# Replacing nanobody side chains at a DUF2808 binding site

A surface that mixes nonpolar side chains with acidic and basic ones poses an awkward problem: a binder has to cover the greasy parts while compensating any charged group it takes away from water. The site here, on a DUF2808 domain-containing protein from Cyanobacteriota, was such a surface, and the binder was a 122-residue nanobody. Every structure and binding outcome below was predicted by computer, and none was measured.

Target sequence: MLSKLPIKATLLTLTTATIFSGSALLTPKAAFAGVASIGQQLIDVAIAAGLMNRTPTHEPHIGTLRAGRSHVVNINLRSGVTYNLISVCDEYCTDVDIKLYDENSNLVDSDIRSNDIAIVSVTPRWSGEFYVKVDLVNCSANYCYYGVGVFGQ

Starting nanobody: QVQLQESGGGLVQAGGSLRLSCAVSGSIFNILILDWYRQAPGKQRELVASLIAGIRTKYADSVKGRFTITRDNAKNTVYLQMNSLKPEDTAVYYCHADTYLGGGDYRREHYWGQGTQVTVSS

Modelled complex:
């Protein structure tokens, strides 16, 4: 009946509160929730994979990619430590790939199977810089969040 | 070795419901993802639903809101509840496990069930 008046009164409520109707937190929270969700997924996968040390040894890398795009992350690894590098992606992504290269660009390990979790491992013979290439293969949104976690054993 | 056995397929009228089961048995692999795939005649096998790390679910757009993947840890069984079935859901449904053996041998393995036929008549 008074839908037009509620529209303005709703907009008054929405002008003060829709942007943040108890949800002043929504836009920045949604971005942070996406990042936090990916971080939790890395830990969940480490647990599901049965890793003994489930605390990342390096700061996790979390970002966004469009379908068919790639990103390279540089990491320093110590000789004699066995590392598992895990990549995951968000609910709009069904396929993420990972390739691990040593500092001379030699392929050390890869996981290019069609799924949401990619895991590679290495026990470096030398301490040095390694390159992790993440390929976001399928993403049904404009962008998908992804993450790379590094777990040393 | 992980072994997967699907059951619960059959003939159902459009609009009906069906629950598929995937019994998981076998040895010491850690399961990263349990999936349901389907393959209709003349089509490529497609992902339908995923249970990731035992807790997160993903669905193909064509089934979102109609299908639900769940897990019964006590029975070591994963289910696909299929509601509001359509003739285009007719396919062989496959259970798939993506596993990881940690602890030094770091081996990733994939296992498939034999498939169960689902036929949705109009």
């Amino acid at each position: 009946m008074l839908s037009k008046l509620p529209i303005k009164a709703t907009l008054l409520t929405l002008t003060t509160a829709t942007i943040f109707s108890g949800s002043a937190l929504l836009t920045p929270k949604a971005a942070f929730a996406g990042v936090a969700s990916i971080g939790q997924q890395l830990i969940d996968v480490a647990i599901a994979a049965g890793l003994m040390n489930r605390t990342p040894t390096h700061e996790p890398h979390i970002g966004t990619l469009r379908a068919g795009r790639s990103h390279v992350v540089n990491i320093n690894l110590r000789s004699g430590v066995t590392y598992n590098l895990i990549s995951v992606c968000d609910e709009y992504c069904t396929d993420v790939d990972i390739k691990l290269y040593d500092e001379n660009s030699n392929l050390v390990d890869s996981d290019i199977r069609s799924n949401d979790i990619a895991i590679v491992s290495v026990t470096p013979r030398w301490s040095g810089e390694f390159y992790v290439k993440v390929d976001l293969v399928n993403c049904s949104a404009n962008y998908c969040y992804y993450g790379v976690g590094v777990f040393g054993q | 070795q992980v072994q997967l056995q699907e059951s619960g397929g059959g003939l159902v009228q459009a609009g009906g419901s069906l629950r598929l089961s995937c019994a998981v048995s076998g040895s010491i692999f850690n399961i990263l993802i349990l999936d349901w795939y389907r393959q209709a005649p003349g089509k490529q096998r497609e992902l339908v639903a995923s249970l990731i790390a035992g807790i997160r679910t993903k669905y193909a757009d064509s089934v979102k809101g109609r299908f639900t993947i769940t897990r019964d840890n006590a029975k070591n069984t994963v289910y696909l509840q299929m509601n509001s079935l359509k003739p285009e859901d007719t396919a062989v449904y496959y259970c798939h496990a993506d596993t990881y053996l940690g602890g030094g041998d770091y081996r990733r393995e994939h296992y498939w069930g034999q498939g169960t036929q689902v036929t949705v008549s109009s």

Residues are numbered sequentially along each chain, not by an antibody scheme. Each step was made on the best design so far and compared with it.

## Step 1: R108->E

R108 in the binder's CDR3 formed a salt bridge with target D111 and hydrogen bonds to target N115 and the I117 backbone. It also lay against target R113, despite their like charges, and bonded to it through its own backbone.

Predicted binding was weaker with glutamate, and no reliable pose emerged. A shorter, negative side chain probably could not replace arginine's hydrogen bond donors and may have repelled D111.

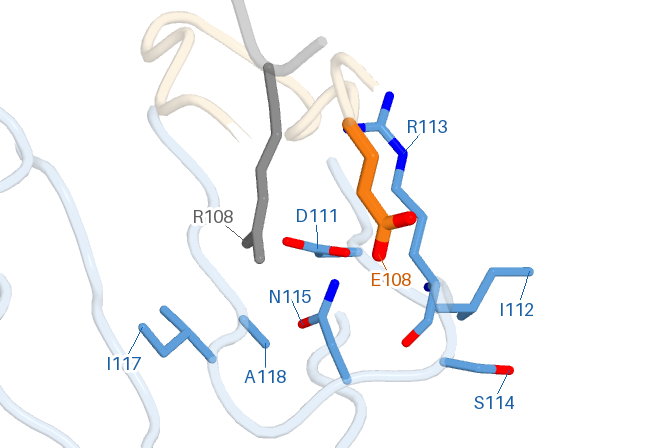
R108->E overlaid on the earlier pose, with the old side chain gray, the new one orange, and target residues including D111, R113 and N115 blue. The close-ups each come from a single predicted structure, whose polar contacts are dashed; the text follows the consensus of the predictions, so the two can differ.

## Step 2: K58->A

In CDR2, K58 paired with target D116 and donated hydrogen bonds to the target backbone at D90 and C93.

Computed binding went down, and the nanobody could not be placed with confidence. Alanine has neither the reach nor the positive charge that likely suited this acidic patch.

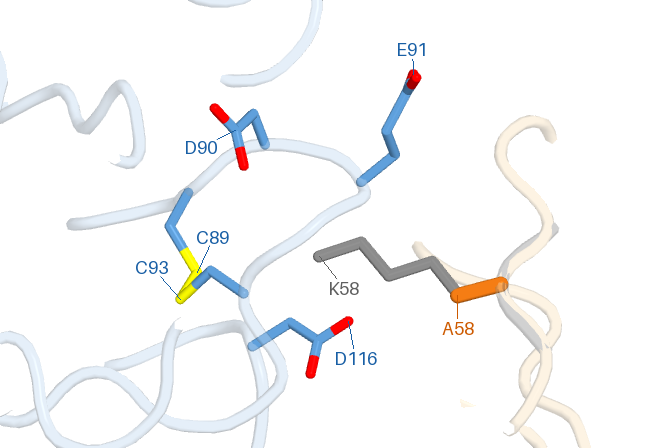
K58->A overlaid on the earlier pose, near target D90, C93 and D116.

## Step 3: N30->K and R108->A

N30 in CDR1 only grazed target A48, A49 and G50, while R108 held its polar network around target D111.

The pair was inferior by the score and gave no dependable pose. Losing arginine's bonds was a plausible cause, but neither replacement was tested alone.

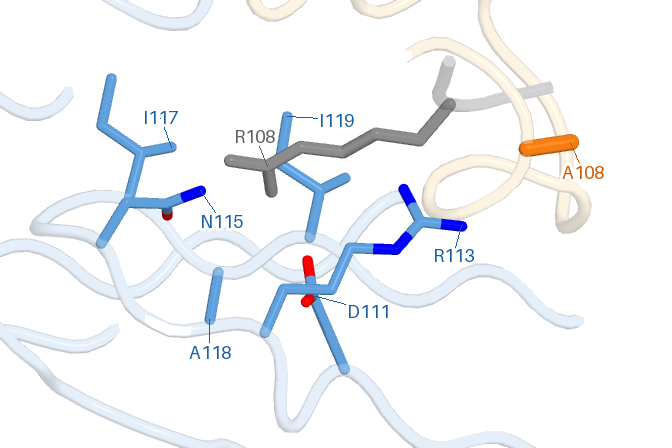
R108->A overlaid on the earlier pose, beside target D111, R113 and N115.

## Step 4: Y106->F

The CDR3 residue Y106 rested on target T82, N84 and S121. Phenylalanine kept the ring and removed the hydroxyl.

Predicted binding weakened, and the pose became uncertain. The hydroxyl may have suited these polar neighbours, although no specific hydrogen bond explained the loss.

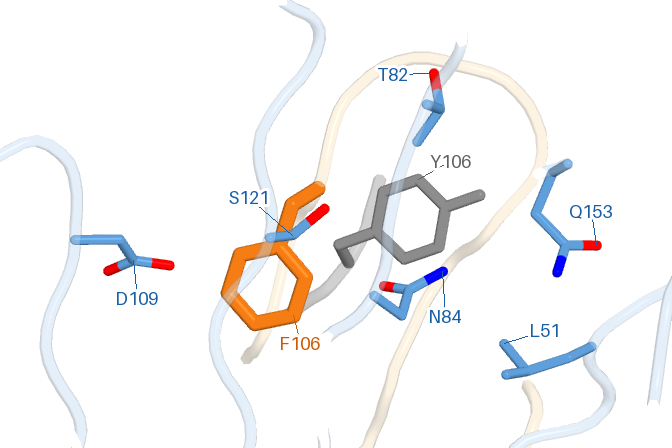
Y106->F with target T82, N84 and S121.

## Step 5: D98->A and R108->Y

Both CDR3 residues hydrogen-bonded to target N115, and R108 also supplied the salt bridge to target D111.

Computed binding fell, so the starting nanobody remained the best design so far. With no trustworthy pose, disruption around N115 was only a guess, and the two effects could not be separated.

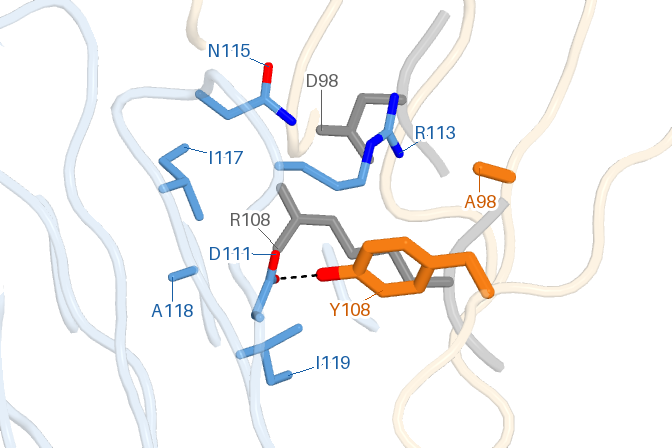
D98->A and R108->Y near target D111, R113 and N115.

## Step 6: A53->S

A53 in CDR2 sat against D44 and V45 on the target's helix.

Serine was superior by the score and was carried forward. It touched D44, while its contact with V45 faded, as did the packing of binder K58 against target D116. A small polar group may have been comfortable beside aspartate, but no new hydrogen bond accounted for the gain.

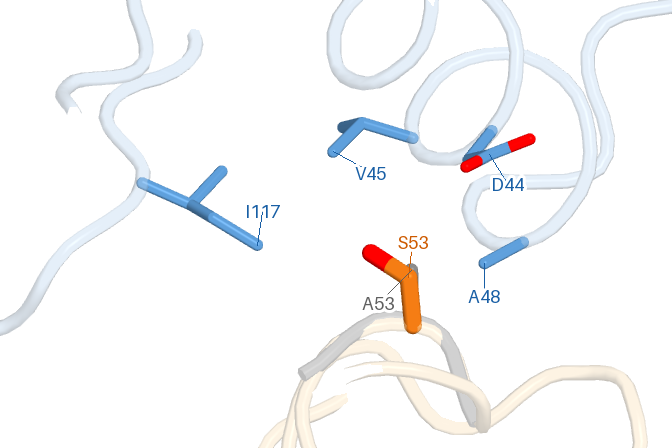
A53->S beside target D44, V45 and A48.

## Step 7: I33->P and I52->L

I33 in CDR1 and I52 in CDR2 both leaned on target I117, with I33 also touching target N115.

Predicted binding was much weaker, with no convincing pose. Proline could have distorted the backbone, and leucine's different branching could have spoiled the fit against I117. Either or both might have been responsible.

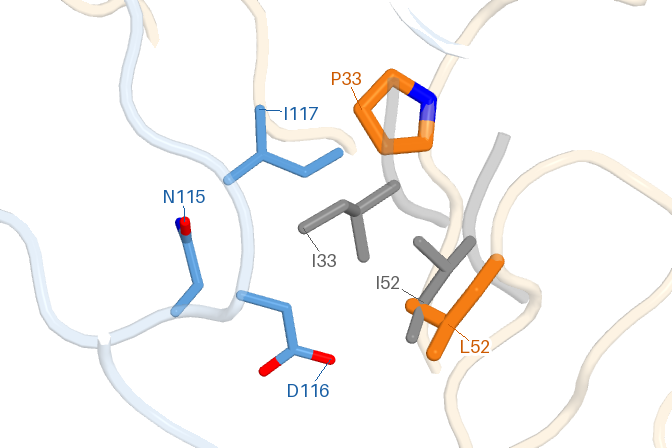
I33->P and I52->L overlaid on the earlier pose, near target N115, D116 and I117.

## Step 8: H110->D

H110 in CDR3 lay against target R113 and hydrogen-bonded to it.

Computed binding went up sharply, and the replacement was kept. D110 formed a salt bridge with R113, probably a better match for arginine than a mostly neutral histidine offered. Elsewhere in the binder, N30 gained a hydrogen bond to the target's A49 backbone, R56 paired with target D116, and R108 settled against target I117.

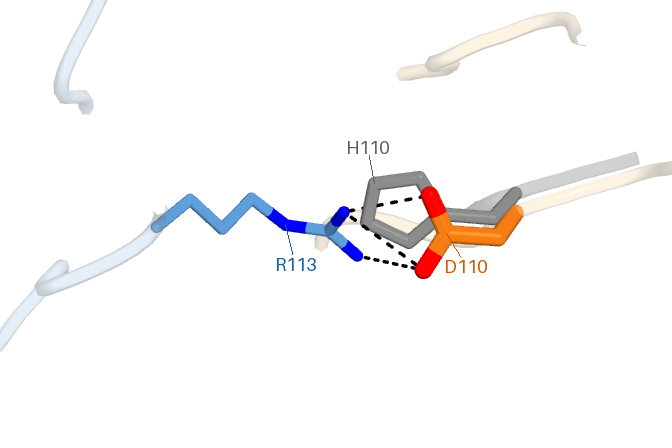
H110->D with target R113.

## Step 9: R108->Y

Tyrosine was now tried alone at position 108, where arginine engaged target D111, R113, N115 and I117.

This variant was far inferior by the score. Y108 touched D111 and R113 and hydrogen-bonded to D111 and the target's I119 backbone, but the salt bridge was gone. Binder R107 and R56 gained target contacts, while N30, L32 and I33 in CDR1 lost some. The new bonds apparently could not substitute for arginine's charge and fit.

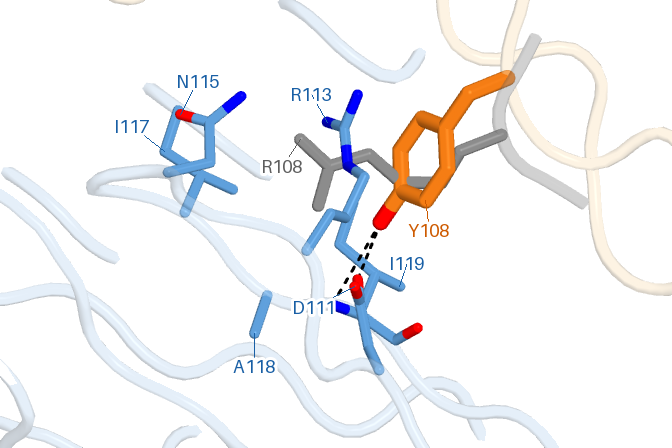
R108->Y among target D111, R113, N115 and I119.

## Step 10: T57->R and D110->H

T57 in CDR2 had no lasting contact with the target, whereas binder D110 was paired with target R113.

Predicted binding became far weaker. R57 found no steady partner, H110 only brushed R113, and a salt bridge that binder D98 had by then formed with R113 disappeared. Given step 8, losing D110 was the likely cause, though R57 may have contributed.

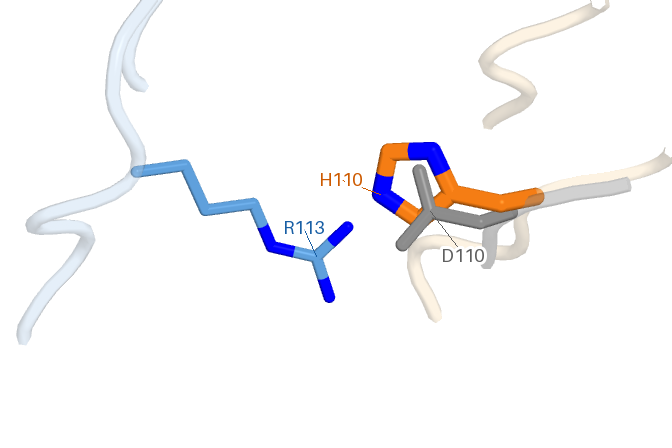
D110->H with target R113.

## Step 11: N30->L and Y106->Q

Binder N30 touched target A49 and bonded to its backbone, while Y106 covered target T82, N84 and S121.

Together these replacements lowered computed binding. L30 merely skimmed target A48 and G50, and Q106 made no persistent contact. Binder D98 also lost its salt bridge to target R113, and R108 its packing on target I117. The missing amide bond partner at 30, the missing ring at 106, or both could explain the result.

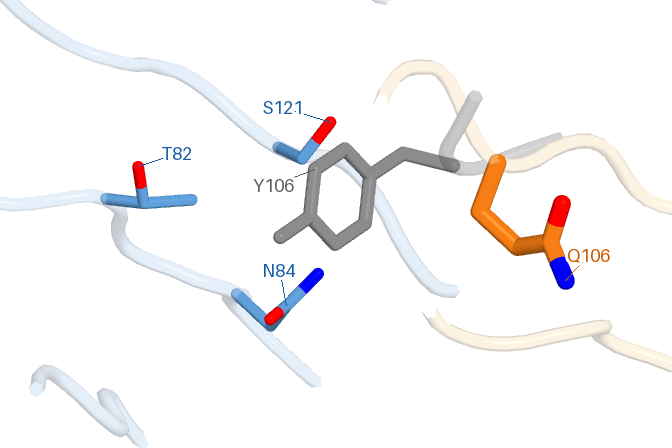
Y106->Q near target T82, N84 and S121.

## Step 12: N30->H

This time N30, with its hydrogen bond to the target's A49 backbone, was replaced alone.

Predicted binding was essentially unchanged, and asparagine stayed. H30 rested on target A49 and G50 without the hydrogen bond, suggesting that the bond was dispensable or that packing compensated for it.

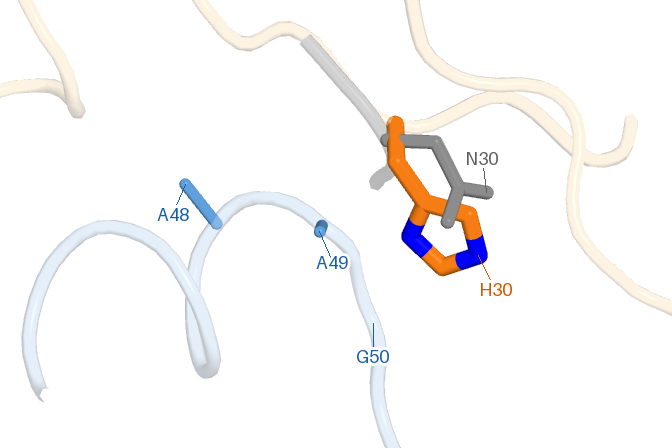
N30->H beside target A48, A49 and G50.

## Step 13: R56->S

R56 in CDR2 lay along target Q41, hydrogen-bonded to it, and formed a salt bridge with target D116.

Computed binding dropped steeply, leaving no reliable pose. Serine was presumably too short to span those partners, and it offered no charge to D116.

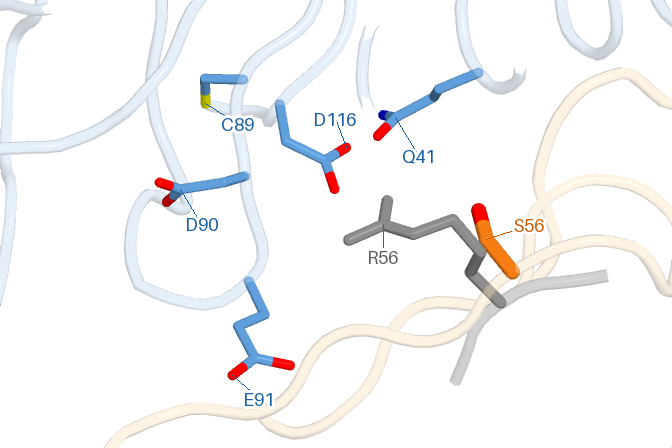
R56->S near target Q41, D90 and D116.

## Step 14: D98->E

Binder D98 paired with target R113 and hydrogen-bonded to target N115. Glutamate kept the charge and added a methylene.

The variant was inferior by the score. E98 retained both interactions, although binder N30 lost its bond to target A49. The extra length may have nudged the loops, but the contacts gave no clear explanation.

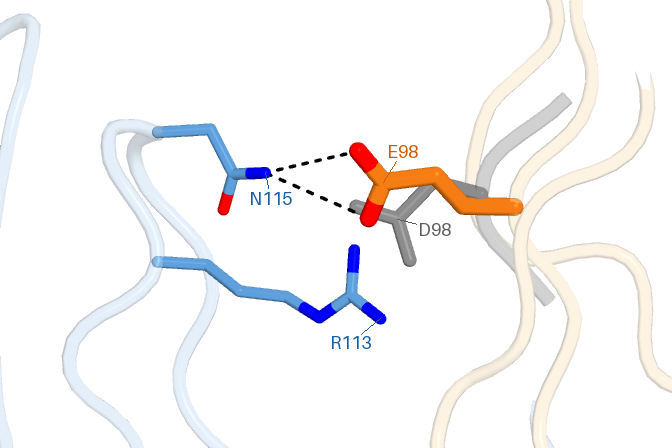
D98->E with target R113 and N115.

## Step 15: S53->A and I55->V

In CDR2, S53 by now touched both target D44 and V45, and I55 rested on D44.

Predicted binding was stronger, and both replacements were kept. A53 and V55 touched the same residues as their predecessors, so the contacts did not explain the gain. Because serine had beaten alanine in step 6, the smaller valine may have helped, but it was never tested alone and the background had changed.

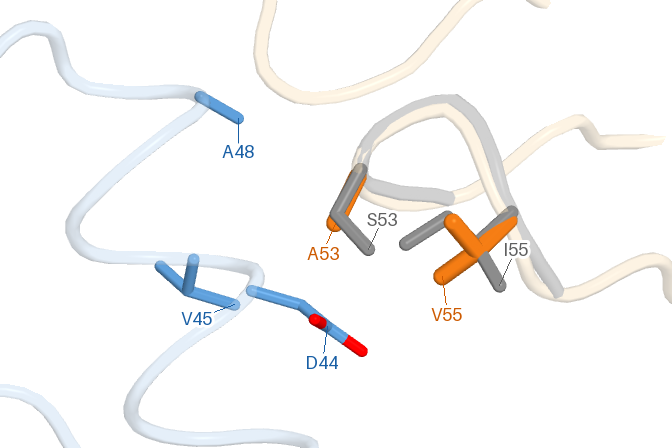
S53->A and I55->V beside target D44, V45 and A48.

## The resulting design and what the target favors

The best design overall carried I55->V and H110->D, with position 53 back at alanine. Its predicted binding was far stronger than that of the starting nanobody, and its interface was modelled with confidence.

Final sequence: QVQLQESGGGLVQAGGSLRLSCAVSGSIFNILILDWYRQAPGKQRELVASLIAGVRTKYADSVKGRFTITRDNAKNTVYLQMNSLKPEDTAVYYCHADTYLGGGDYRREDYWGQGTQVTVSS

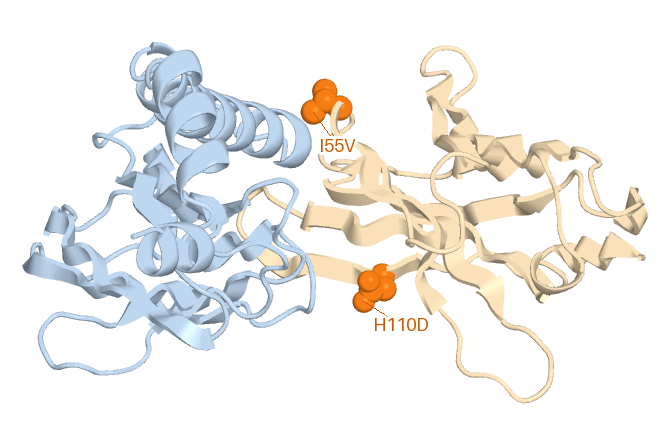
The whole final complex, with the target pale blue, the binder pale orange, and the side chains from I55->V and H110->D as orange spheres.

The predictions favored matching charge patch by patch. On CDR3, that meant aspartates at 98 and 110 facing target R113, and arginine at 108 reaching target D111. On CDR2, it meant the long, positive R56 and K58 near target D116.

Between those patches, the favored design kept nonpolar L32, I33 and I52 against target I117, and Y100 against target A49 and I119. Tyrosine was preferred to phenylalanine at 106. Small residues at 53 and valine at 55 fitted beside the target's helix, and position 30 accepted asparagine or histidine.

The predictions argued against removing or reversing the interface charges, lengthening D98, or combining proline at 33 with leucine at 52.